# Side-chain replacements in a minibinder against gluconokinase

The target is gluconokinase.

Target sequence: MKLILVMGVSSSGKSTIASLLSDSFNANHTSKPSTFSTFMDADTYHPASNLAKMSSGIPLTDTDRIPWLTHINTVVKQQTSDIVVLGCSALKRGYRDILKDGVDKFVIVYLEGGEEVLRRRIEGRKGHFMKANMLTSQLATLEVPTSDEASQLITVNIDQSMESIVKEIESQLGI

Starting binder sequence: SEEEIIEEIYEQVDEYLDEAEKEMPSIVIRNLRKKFRKFKKKPGVTVKDAEAFRDQILEVLISYHFV

All structures and binding effects described here are computed, and none is measured.

## L32S, S63I and F66R

Binder L32 grazes target M54, S55 and G57. Binder S63 lies against target P59 and L60 and hydrogen-bonds with L60 and R65, while binder F66 contacts target R65, S137, Q138 and T141.

According to the prediction, this candidate binds far worse than the starting design, which remains the working design. No reliable bound arrangement emerges. Losing the serine hydroxyl or bringing arginine near target R65 could contribute, but neither is tested alone.

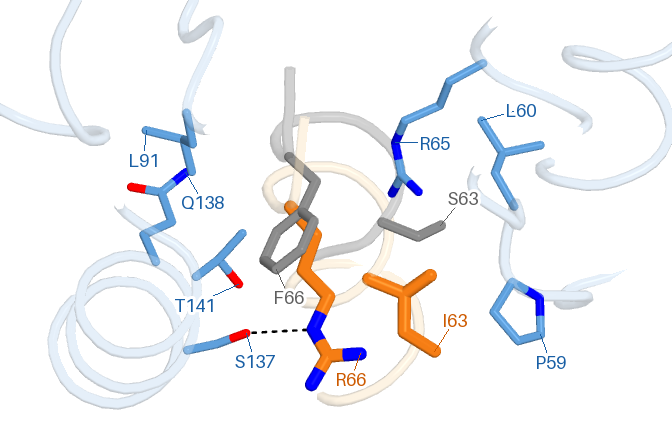
F66R and S63I near target P59, L60, R65 and Q138, with old side chains gray, new ones orange and target residues blue. These views use one predicted model apiece and draw its polar contacts as dashes; some don't hold up in repeat predictions, and the text doesn't count them.

## E19K

Binder E19, in the first helix, lightly contacts target K126, G127, M130 and K131.

Put simply, E19K is predicted to make the binder stick less tightly, and it is dropped. K19 meets target F129, while binder L58 loses target N133 and binder V67 loses its backbone bond to target A90. A positive charge probably suits this lysine-flanked patch poorly.

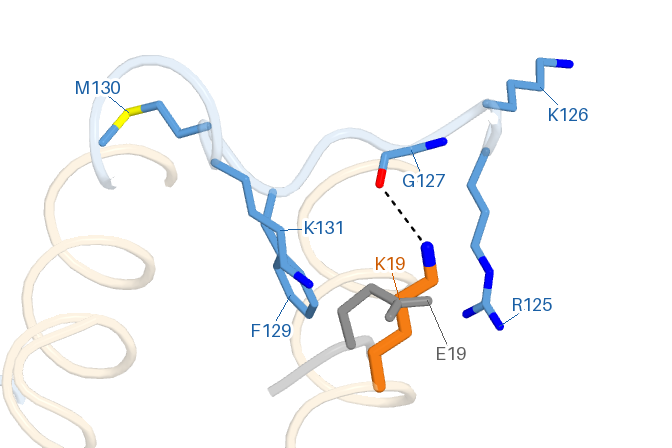
E19K with target K126, G127, F129, M130 and K131.

## E23D, L58I and Y64Q

Binder E23 forms a salt bridge with target K131, and binder L58 rests on target M130 and N133. Binder Y64 contacts target D43, H46 and M54 and hydrogen-bonds to the D43 backbone.

The computed effect is strongly unfavorable for binding, and the candidate is rejected. It cannot be placed dependably on the target. A shorter acid and the loss of an aromatic ring are plausible but inseparable causes.

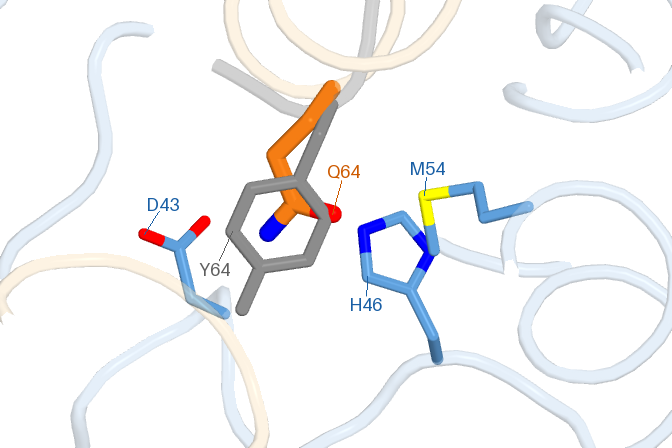
Y64Q with target D43, H46 and M54.

## E15D

Binder E15 touches target G127 and hydrogen-bonds to its backbone.

The E15D form is predicted to grip about as tightly as the working design and is not adopted. The shorter D15 only brushes target K126, and binder V67 loses its bond to target A90. Binder E19 and P25 gain contacts with target K131 and L51, respectively, which may compensate.

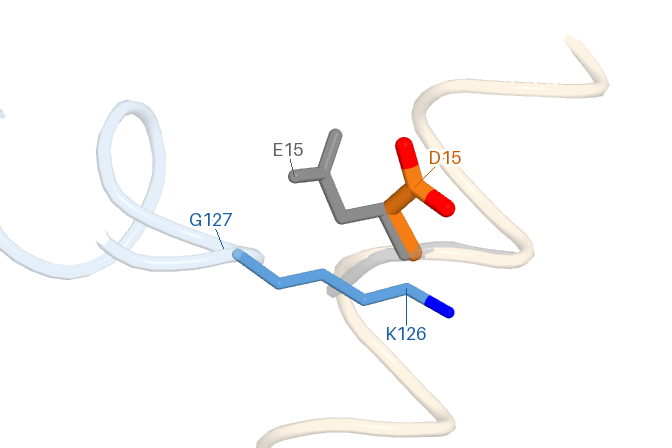
E15D with target K126 and G127.

## E23P, L32F and K35E

Binder E23 pairs with target K131, and binder L32 skims target M54, S55 and G57. Binder K35, in the second helix, contacts target S56 and G57 and hydrogen-bonds to the S56 backbone.

Incorporating these replacements is expected to reduce affinity sharply, so they are discarded. The binding mode is unresolved. Proline cannot form the salt bridge and may distort the first helix, although the other replacements could also matter.

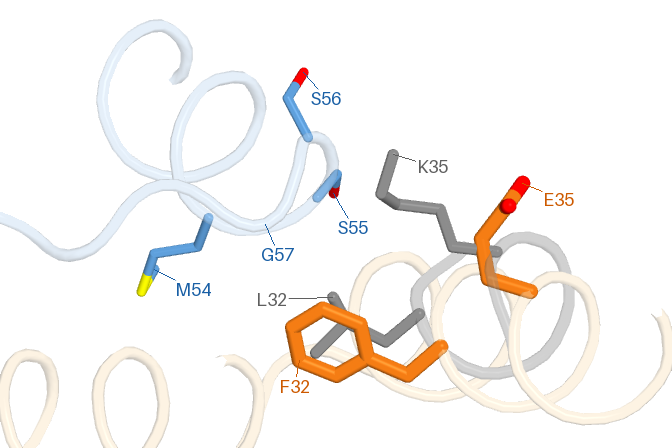
L32F and K35E with target M54, S55, S56 and G57.

## K35I, I62R, H65F and V67S

Binder K35 bonds to the target S56 backbone. Binder I62 and H65 both contact target M134, and the H65 backbone bonds to target Q138. Terminal binder V67 contacts target W68 and Y95, with backbone bonds to S89 and A90.

According to the prediction, this candidate binds better, and it becomes the working design. I35 touches target S56 without the hydrogen bond. R62 keeps target M134 and bonds to S137, F65 spans target M130 and M134, and S67 retains target W68 and A90. Binder E19 gains a bond to the target K131 backbone, while binder L58 and F66 lose target M130 and R65, respectively. Better coverage of the methionines and the added polar bonds may explain the net gain.

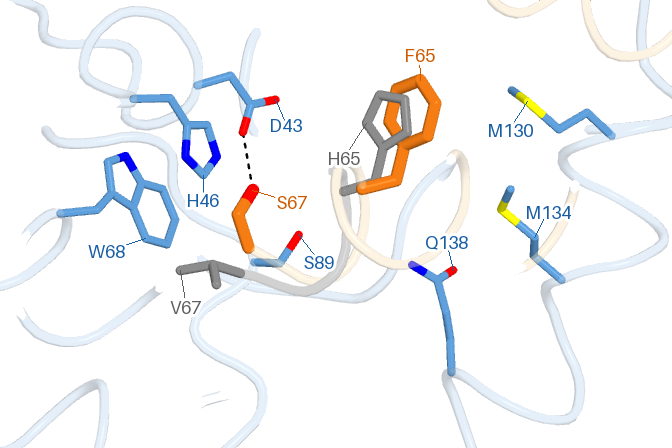
V67S and H65F with target W68, S89, M130, M134 and Q138.

## F66D

Binder F66, at the end of the third helix, now lies against target S137 and Q138.

Put simply, F66D makes the binder stick more tightly in the model, and it is carried forward. D66 hydrogen-bonds to target S137, and binder S67 gains a bond to target R65. This polar site, with an arginine nearby, apparently suits a small acid better than a hydrophobic ring.

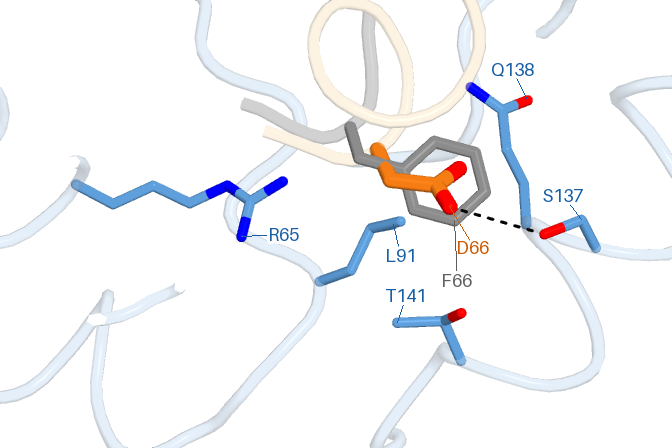
F66D with target R65, S137, Q138 and T141.

## I35V, R62I and S63Y

Binder I35 touches target S56, and binder R62 contacts target M134 and S137. Binder S63 nestles against target P59 and L60, bonding with L60 and R65.

The predicted effect on binding is strongly unfavorable, and the working design stands. No trustworthy complex is obtained. Tyrosine may be too bulky for the serine's site, but it is not tested separately.

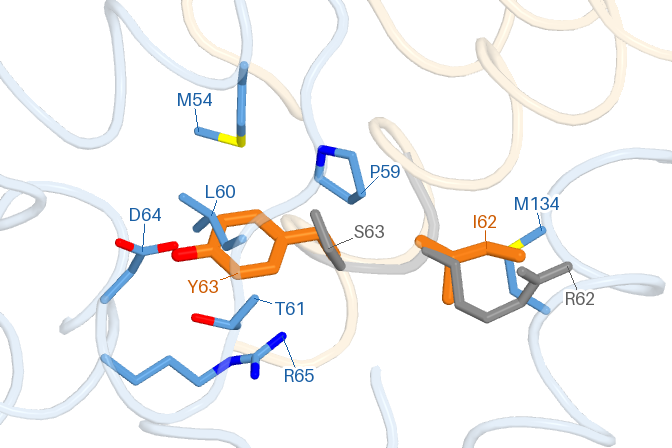
S63Y and R62I, overlaid on the earlier design's pose, with target P59, L60, R65 and M134.

## Y16H, I35V, R62H and Y64F

Binder Y16 covers target F129 and M130, binder I35 meets target S56, and binder R62 reaches target M134 and S137. Binder Y64 contacts target D43, H46 and M54.

This form is modelled to grip far less tightly and is rejected. H16 loses target F129, V35 only grazes target S55 and S56, and H62 trades target S137 for N133. F64 keeps the tyrosine's partners, but binder F65 loses target M130. Thinner coverage of target F129 and M130 may contribute to the decline.

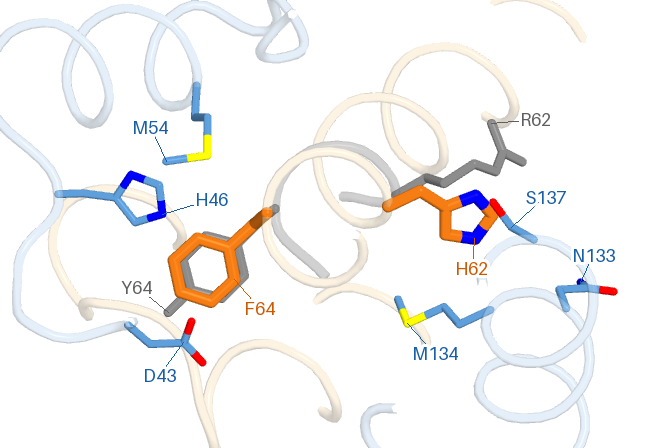
Y64F and R62H with target D43, H46, M54, N133, M134 and S137.

## Q12E

Binder Q12, in the first helix, has no persistent target partner.

Incorporating Q12E is expected to leave affinity essentially unaltered, and Q12 stays. E12 also lacks a partner, so its charge probably lies too far from the interface to matter.

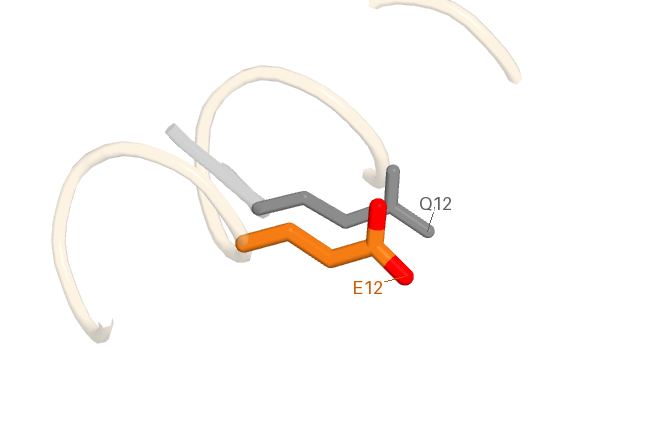
Q12E, with no target residue close enough to be drawn.

## I27V

Binder I27, in the second helix, makes marginal contact with target S55.

According to the prediction, the I27V variant binds much like the working design, which is retained. V27 makes the same faint contact, suggesting that the lost carbon contributes little.

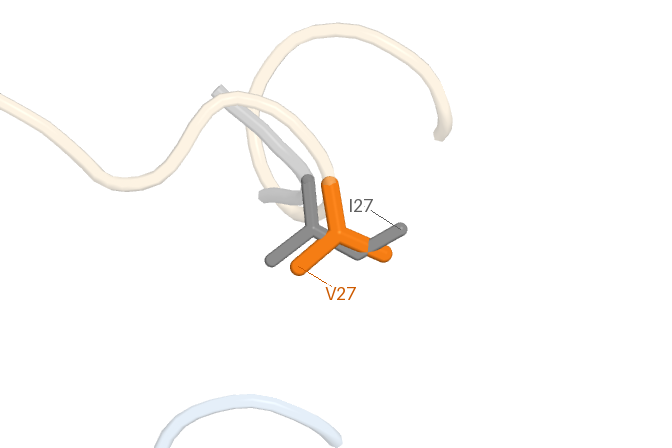
I27V, with no target residue near enough to be shown.

## I29V, D55N and L61M

Binder I29 and D55 make no lasting target contact, while binder L61, in the third helix, rests on target M130.

Put simply, these replacements are predicted to make the binder stick more tightly, and all join the working design. V29 and N55 still have no partners, whereas M61 reaches both target M130 and M134. Flexible methionine may fit this hydrophobic patch better, although indirect effects of the other replacements cannot be excluded.

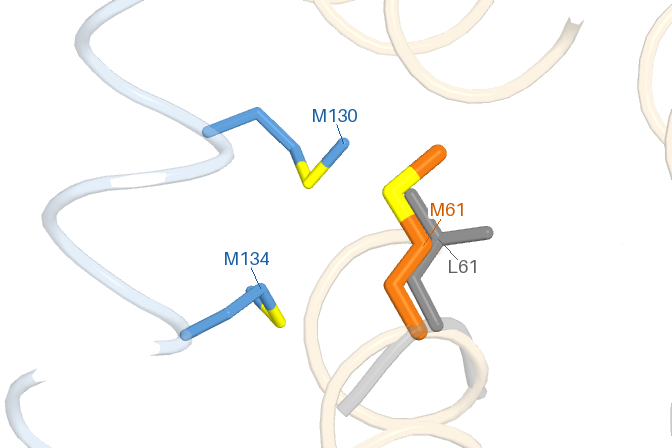
L61M with target M130 and M134.

## F65T

Binder F65 spans target M130 and M134, and its backbone bonds to target Q138.

The computed effect is strongly unfavorable for binding, so F65 stays. T65 keeps target M134 and Q138 but loses M130. Binder E19 and R62 also lose target G127 and M134, respectively, while binder N31 gains a bond to target S55. Threonine is probably too small and polar to cover both methionines, which supports a role for H65F in the earlier gain.

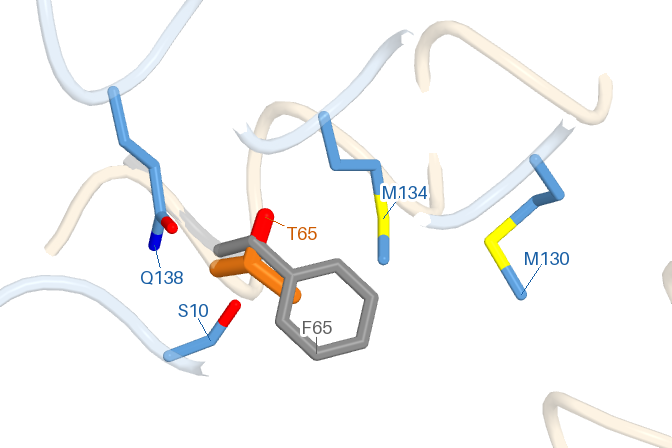
F65T with target S10, M130, M134 and Q138.

## I35M, E59M, V60H and Y64F

Binder I35 and E59 touch target S56 and P59, respectively. Binder V60 fits against target M54, G57, I58 and P59, and binder Y64 against target D43, H46 and M54.

This form is predicted to grip far less tightly and is discarded. Its position on the target is uncertain. Histidine may crowd the valine's site, but the group leaves the cause open.

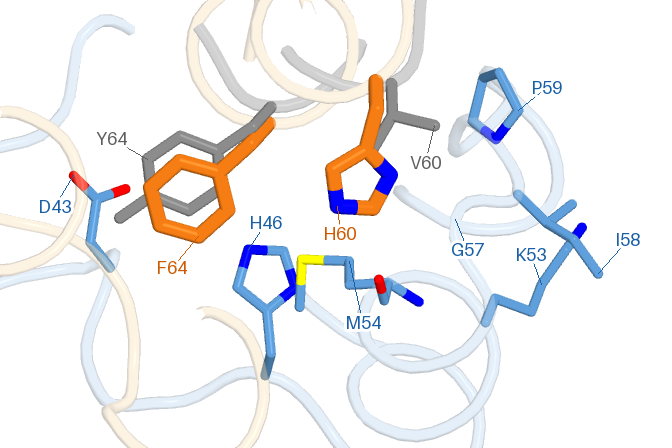
V60H and Y64F with target D43, H46, M54, G57, I58 and P59.

## L32F, V60E, R62I and S63R

Binder L32 brushes target M54, S55 and G57, while binder V60 and S63 lie along the target loop from G57 to L60. Binder R62 contacts target M134 and S137 and now bonds to N133.

Incorporating these replacements is expected to reduce affinity greatly, and none is kept. No credible docked structure results. Placing larger, charged side chains against the mostly nonpolar loop is one possible cause.

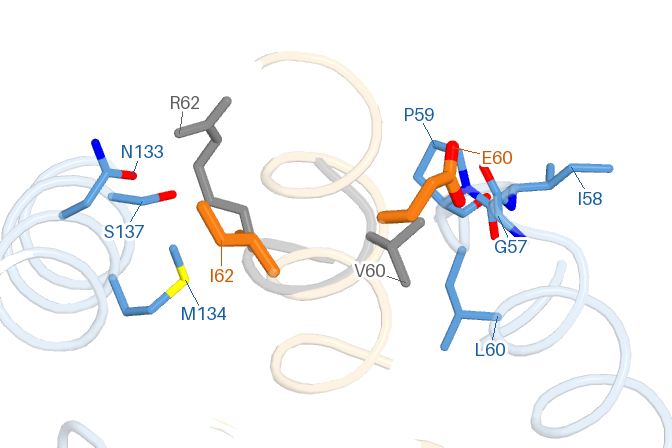
V60E and R62I, overlaid on the earlier design's pose, with target I58, P59, L60, N133, M134 and S137.

## E15Y, E19Y, L32D and F65I

Binder E15 now lacks a stable partner, and binder L32 remains peripheral. Binder E19 contacts target G127, H128 and M130 and forms a salt bridge with K131. Binder F65 covers target M130 and M134.

According to the prediction, this candidate binds far worse, and the working design is unchanged. Y15 meets target K126, Y19 only skims target S10, S11 and Q138, and D32 stays marginal. I65 contacts target M134 and Q138 but misses M130. Despite some new contacts elsewhere, binder E23, I35 and M61 lose their links to target K131, S56 and M130, respectively. Losing both the salt bridges and the methionine coverage probably outweighs the gains.

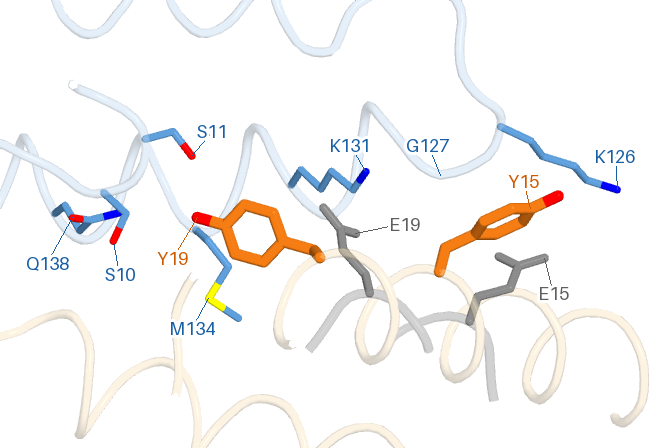
E19Y and E15Y with target S10, K126, G127, K131 and Q138.

## Final design and interface preferences

The best design carries I29V, K35I, D55N, L61M, I62R, H65F, F66D and V67S. It is predicted to bind far better than the start, with a confidently modelled interface.

Final binder sequence: SEEEIIEEIYEQVDEYLDEAEKEMPSIVVRNLRKIFRKFKKKPGVTVKDAEAFRNQILEVMRSYFDS

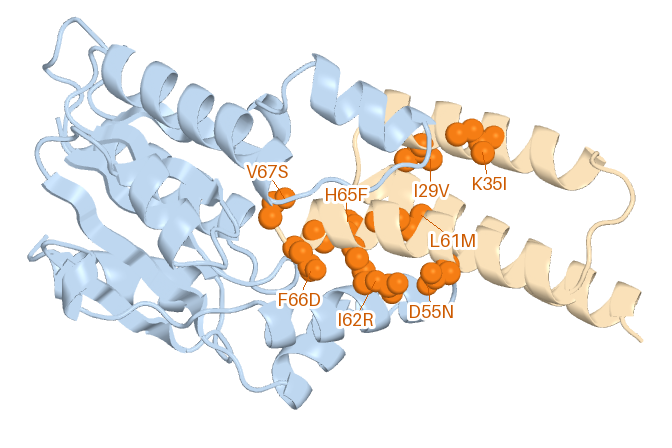
The final complex, with the target pale blue, the binder pale orange and side chains that differ from the start as orange spheres.

The predictions favor hydrophobic coverage of target F129, M130 and M134, supplied by binder Y16, M61 and F65. They also favor acids at binder positions 19 and 23, facing target K131, and a small acid at 66, bonding to target S137. Single replacements support F65, E19 and D66 most directly.

Evidence elsewhere comes from contacts and grouped replacements. It favors compact binder V60 and S63 against the target loop around P59, aromatic Y64 beside target D43, H46 and M54, and nonpolar V28 against target L51 and M54. Binder R62 and S67 add hydrogen bonds to target N133 and R65, respectively.

The predictions disfavor lysine at binder position 19, a small polar residue at 65 and, less certainly, bulky or charged residues at 60 and 63. The conservative replacements tried at binder positions 12, 15 and 27 make little computed difference.